The target is a bacterial SirA family protein.

Target sequence: MNTDPEFLLLIKSAGIGDGEPDLGEKLMKAFLSTLLDSKRIPARLVFLSSGVFLTTRGSPVLDLLQQFEQAGSQILSCGTCLEYYQRKDALLIGEPTNMRDTVDAMLSFSRVVTP

Starting nanobody, numbered sequentially along the chain: EVQLVESGGGLVQAGGSLRLFCAASGFTFDDYFMAWLRQAPGKRREWVADIDSDGGALYADSVKDRFTISRDNAKNTVSLQMNSLKPEDTAIYFCARVGFASLGLIVRGSLPGAYWGQGTQVTVSS

All structures and binding outcomes described here were computed, and none was measured in an experiment.

## Design 1: positions 56 and 100

Changing the binder's G to S at position 56, in CDR2, and F to P at position 100, in CDR3, made the modelled interaction much weaker. G56 had only grazed target R57, whereas F100 had nestled among target A14, E25, F53, L54, S59 and P60. The variant could not be placed reliably. Losing the aromatic ring was the likelier cause, though the mutations were not separated. The starting sequence remained the running best.

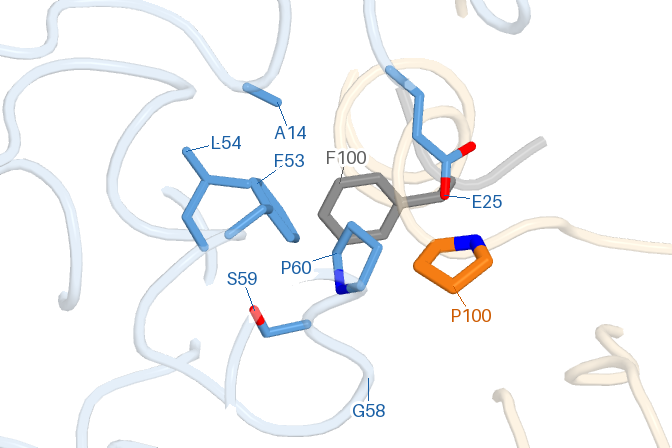
F to P at position 100, with the old side chain gray, the new one orange, and target residues including F53, L54 and P60 blue. Here and below, any dashes link polar atoms that lie close in one sampled model; the text counts only contacts that most of the models share.

## Design 2: position 104

G to P at position 104, in CDR3, was predicted to boost binding. Glycine had hardly reached target F53 and Y85, but proline rested against both and against target S50. Binder V107 also gained contact with target F53, and binder R108 with target Y85. Proline probably supplied nonpolar surface while holding the loop in a suitable shape. This design became the running best.

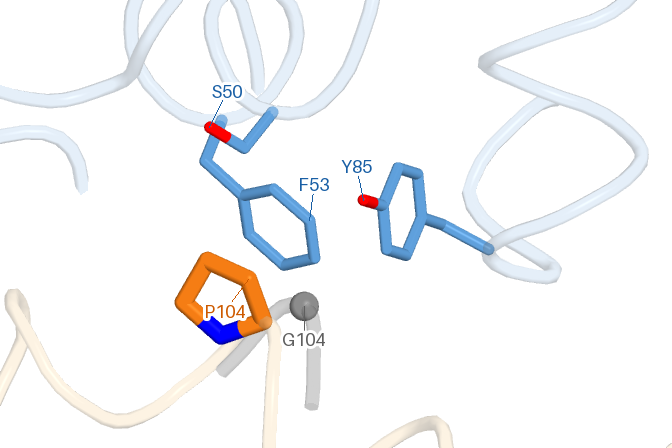
G to P at position 104, beside target S50, F53 and Y85.

## Design 3: position 104

With P to I at position 104, the design came out far behind in the prediction. Proline had fitted against target S50, F53 and Y85, while the isoleucine variant had no dependable binding geometry. Isoleucine is also nonpolar, so proline's compact ring or restricted backbone seemed to matter more than hydrophobicity alone. P104 stayed.

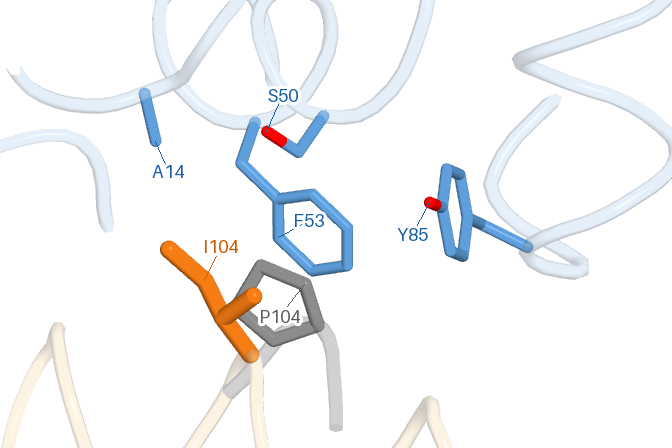
P to I at position 104, with target A14, S50, F53 and Y85.

## Design 4: position 100

The modelled interaction got weaker with F to S at position 100. Of the ring's former partners, serine still touched target P60 and now hydrogen-bonded to target E25. The backbone of binder A101 also bonded to E25, and binder D50 gained a salt bridge with target R57. These polar gains apparently did not repay the lost packing against target F53 and L54, and F100 was kept.

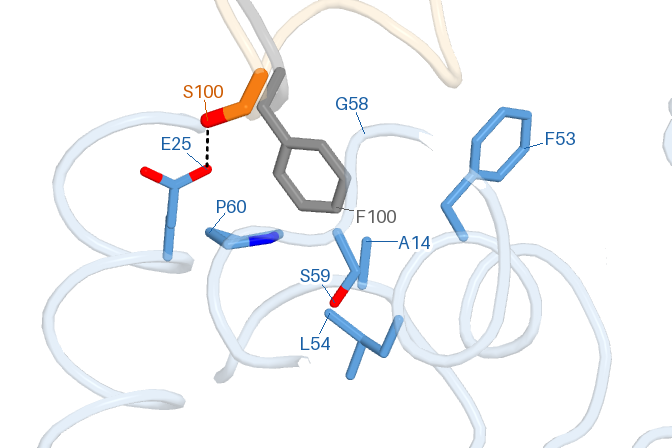
F to S at position 100, among target E25, F53, L54 and P60.

## Design 5: positions 101 and 107

Two CDR3 mutations, A to Y at position 101 and V to M at position 107, were together predicted to diminish binding. Tyrosine kept alanine's contact with target P21, reached D22 and hydrogen-bonded to E25. Methionine stayed on target Y85 but traded F53 for Q86, and binder R108 lost Y85. Poorer coverage of the target's aromatic rings may have outweighed the tyrosine's additions. Neither mutation was kept.

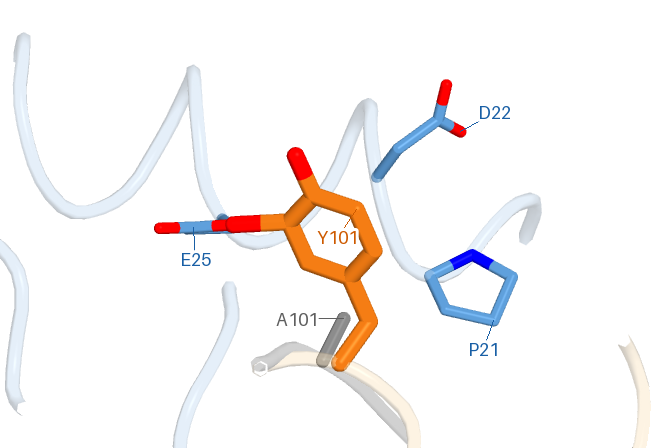
A to Y at position 101, near target P21, D22 and E25.

## Design 6: position 100

F to E at position 100 left the modelled interaction far weaker, and no trustworthy placement emerged. Glutamate would put a negative charge where the ring had lain against nonpolar target F53, L54 and P60, close to the target's own acidic E25. Charge burial and repulsion could explain why it fared worse than neutral serine. The running best was unchanged.

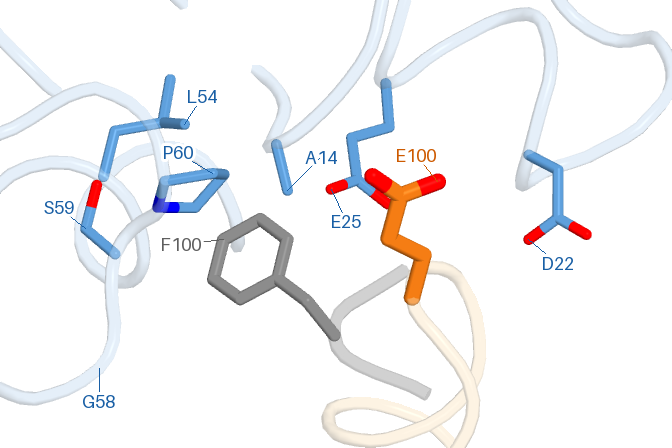
F to E at position 100, laid onto the earlier design's pose, with target residues including D22, E25, L54 and P60.

## Design 7: positions 58 and 105

Combining L to N at position 58, in CDR2, with L to A at position 105, in CDR3, made the modelled interaction stronger. Leucine 58 had leaned on target R87 and A90. Asparagine kept the R87 contact and hydrogen-bonded to target R57, while binder D61 added packing against target Q86. Position 105 had no consistent partner before or after. A polar amide plausibly suited these arginines better than leucine, although neither mutation was tested alone. Both were carried forward.

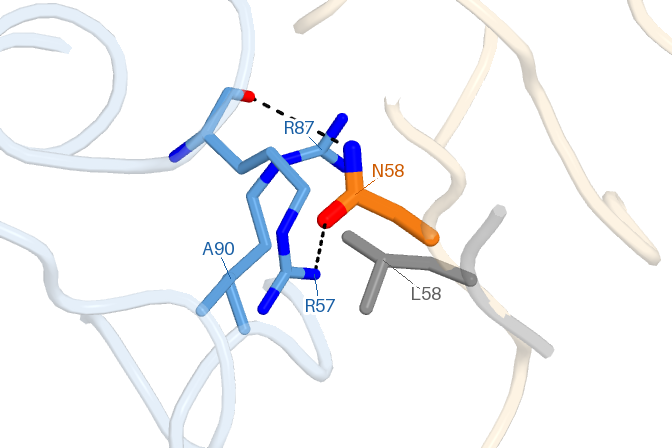
L to N at position 58, with target R57, R87 and A90.

## Design 8: positions 101 and 103

A to T at position 101 and L to R at position 103, both in CDR3, put the design far behind in the prediction. Binder A101 had touched target P21, and binder L103 had lain against target F53. The new complex was too uncertain to interpret. Branching at 101 or a charge in place of nonpolar packing at 103 could have been responsible, and both mutations were dropped.

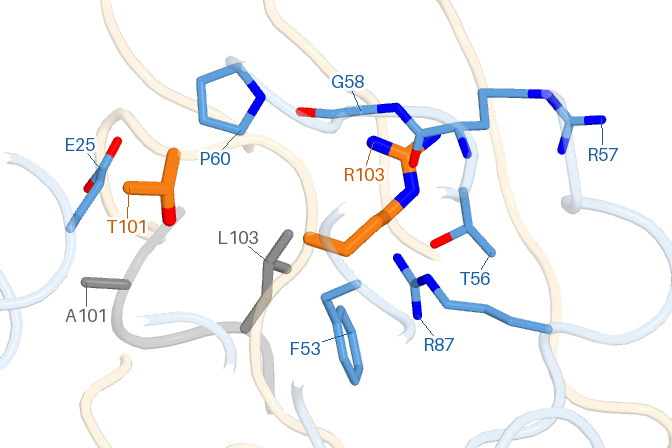
A to T at position 101 and L to R at position 103, laid onto the earlier design's pose, with target residues including E25, F53, R57 and R87.

## Design 9: positions 56 and 108

Predicted binding was about the same after G to E at position 56, in CDR2, and R to L at position 108, in CDR3. Glutamate made fuller contact with target R57 than glycine had, and leucine lay against target Y84 and Y85 as arginine had. This suggested that position 108 contributed through its hydrocarbon portion more than its charge, though opposing effects could have cancelled. The running best stood.

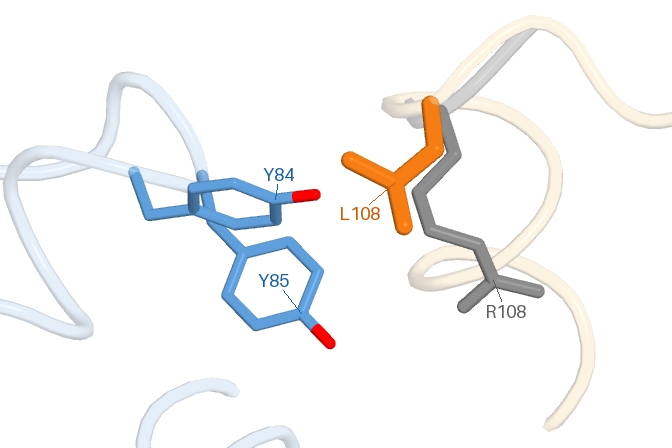
R to L at position 108, beside target Y84 and Y85.

## Design 10: position 102

S to A at position 102, in CDR3, came out roughly level in the prediction. Neither residue engaged the target consistently, so the serine hydroxyl seemed to contribute little. The mutation was not carried forward.

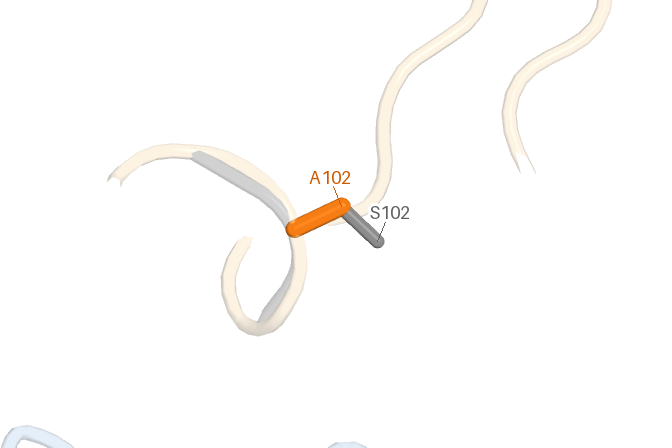
S to A at position 102, with no target residue close enough to draw.

## Design 11: position 104

P to G at position 104 was predicted to diminish binding sharply. In the running best, proline sat against target S50 and F53, whereas glycine merely brushed target F53 and Y85. Binder V107 lost F53 and binder R108 lost Y85, the same contacts that had arrived with proline. This supported the idea that P104 organized the neighbouring loop, and it was retained.

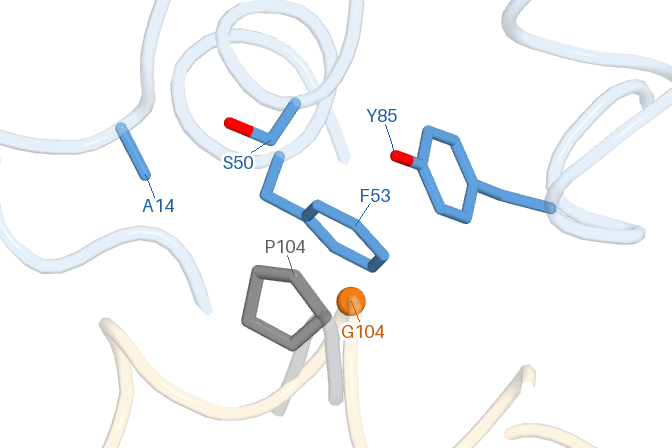
P to G at position 104, with target A14, S50, F53 and Y85.

## Design 12: positions 99 and 112

With G to S at position 99 and P to E at position 112, both in CDR3, the design came out ahead in the prediction. Neither position had a lasting target contact before or after, and binder R108 lost its contact with target Y85. The contacts therefore did not explain the gain. Both mutations entered the running best.

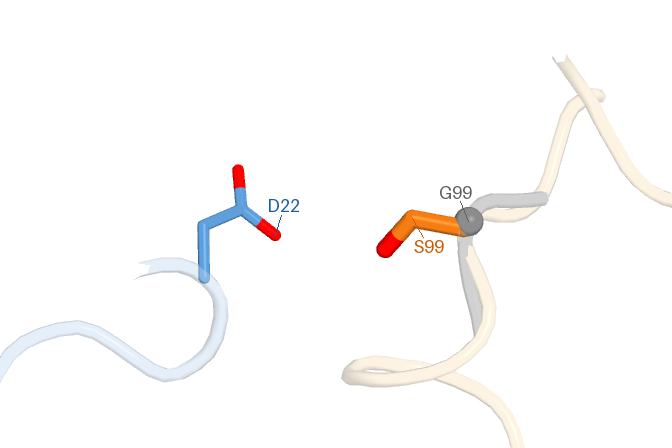
G to S at position 99, with target D22.

## Design 13: positions 33 and 100

The modelled interaction became much weaker with F to P at position 33, in CDR1, and F to E at position 100. Proline gave up F33's contact with target G58. Glutamate still touched target P60 but lost the rest of the ring's packing and sat near the like-charged target E25. Binder A101 gained a backbone hydrogen bond to E25, evidently too little to compensate. Glutamate alone had already been very costly, so the proline's share was unclear. Neither was kept.

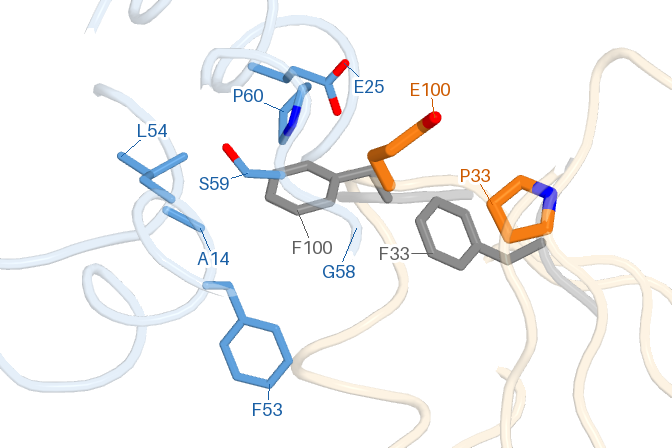
F to E at position 100 and F to P at position 33, with target residues including E25, F53, G58 and P60.

## Design 14: positions 103 and 107

L to Y at position 103 and V to L at position 107 were predicted to diminish binding greatly. Both original residues had rested on target F53, with V107 also on target Y85, and the variant found no reliable position on the target. Each mutation enlarged a side chain, so crowding around F53 was a possible cause. The binder kept L103 and V107.

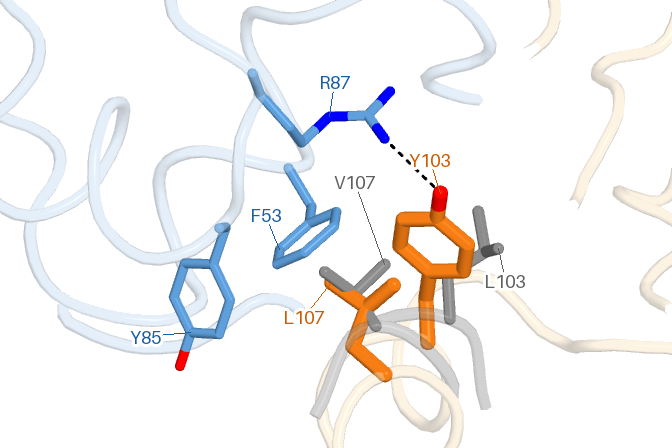
V to L at position 107 and L to Y at position 103, near target F53, Y85 and R87.

## Design 15: positions 100 and 104

Pairing F to Y at position 100 with P to I at position 104 left the design far behind in the prediction. Tyrosine kept most of the ring's contacts and hydrogen-bonded to the backbone of target F53, but lost L54. Isoleucine touched target S50 and F53 as proline had. Binder A101 gained target D22, while binder R108 lost target Y84. Isoleucine alone had earlier caused a large setback, so tyrosine's own effect could not be judged. Both were discarded.

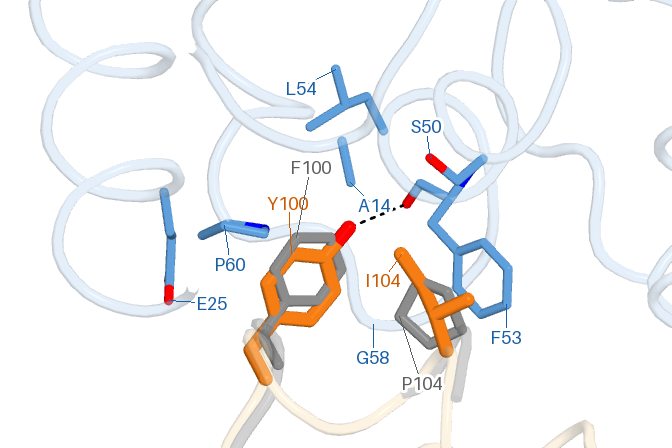
F to Y at position 100 and P to I at position 104, with target residues including E25, S50, F53 and L54.

## Design 16: positions 50 and 107

D to W at position 50, in CDR2, and V to I at position 107 made the modelled interaction far weaker. Tryptophan touched target R87 but could not reproduce aspartate's salt bridge to it. Also lost were binder A57's backbone hydrogen bond to target R57, binder N58's contact with target R87, and binder K64's salt bridge with target D89. Isoleucine preserved valine's contacts with target F53 and Y85, making the bulky tryptophan the likelier, though unproven, cause. Neither was adopted.

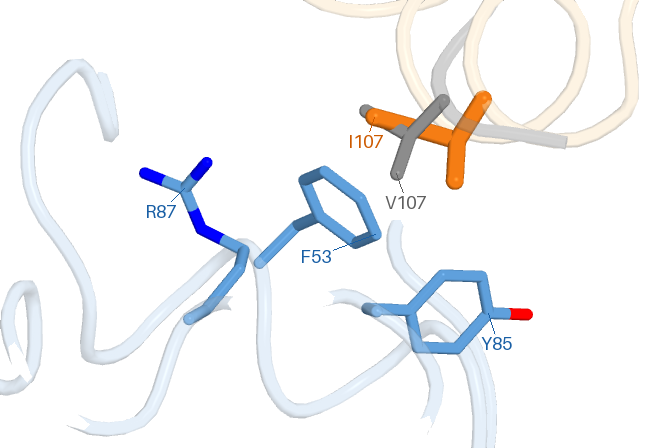
V to I at position 107, with target F53, Y85 and R87.

## The final design and what the predictions favored

Design 12 was the best overall and came out far ahead of the start in the prediction. It carried L to N at position 58, G to S at position 99, G to P at position 104, L to A at position 105 and P to E at position 112.

Final sequence: EVQLVESGGGLVQAGGSLRLFCAASGFTFDDYFMAWLRQAPGKRREWVADIDSDGGANYADSVKDRFTISRDNAKNTVSLQMNSLKPEDTAIYFCARVSFASLPAIVRGSLEGAYWGQGTQVTVSS

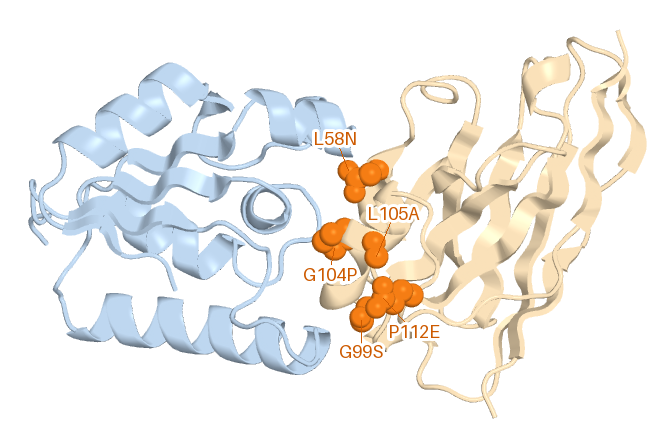
The final complex, with the target pale blue, the binder pale orange and side chains that differ from the start as orange spheres.

The predictions favored a nonpolar CDR3 surface fitted around target F53. That meant phenylalanine at binder position 100, reaching target L54 and P60 as well, and proline at 104, the only gain traced to a single mutation. Binder L103 and V107 supplied modest aliphatic side chains against F53, with V107 also on target Y85. Nearby, the binder's small A101 met target P21, its F33 met target G58, and its R108 met target Y84, where leucine also appeared acceptable.

They also favored a polar region, with binder D50 forming a salt bridge to target R87 and binder K64 to target D89. Binder N58 and the backbone of A57 hydrogen-bonded to target R57, while the binder's framework residues W47 and D61 held target Q86.

The clearest things to avoid in the predictions were glutamate or, less severely, serine at position 100, and glycine or isoleucine at 104. Larger residues at 50, 101, 103 and 107 also came out behind, but only in paired mutations, so those warnings were less certain.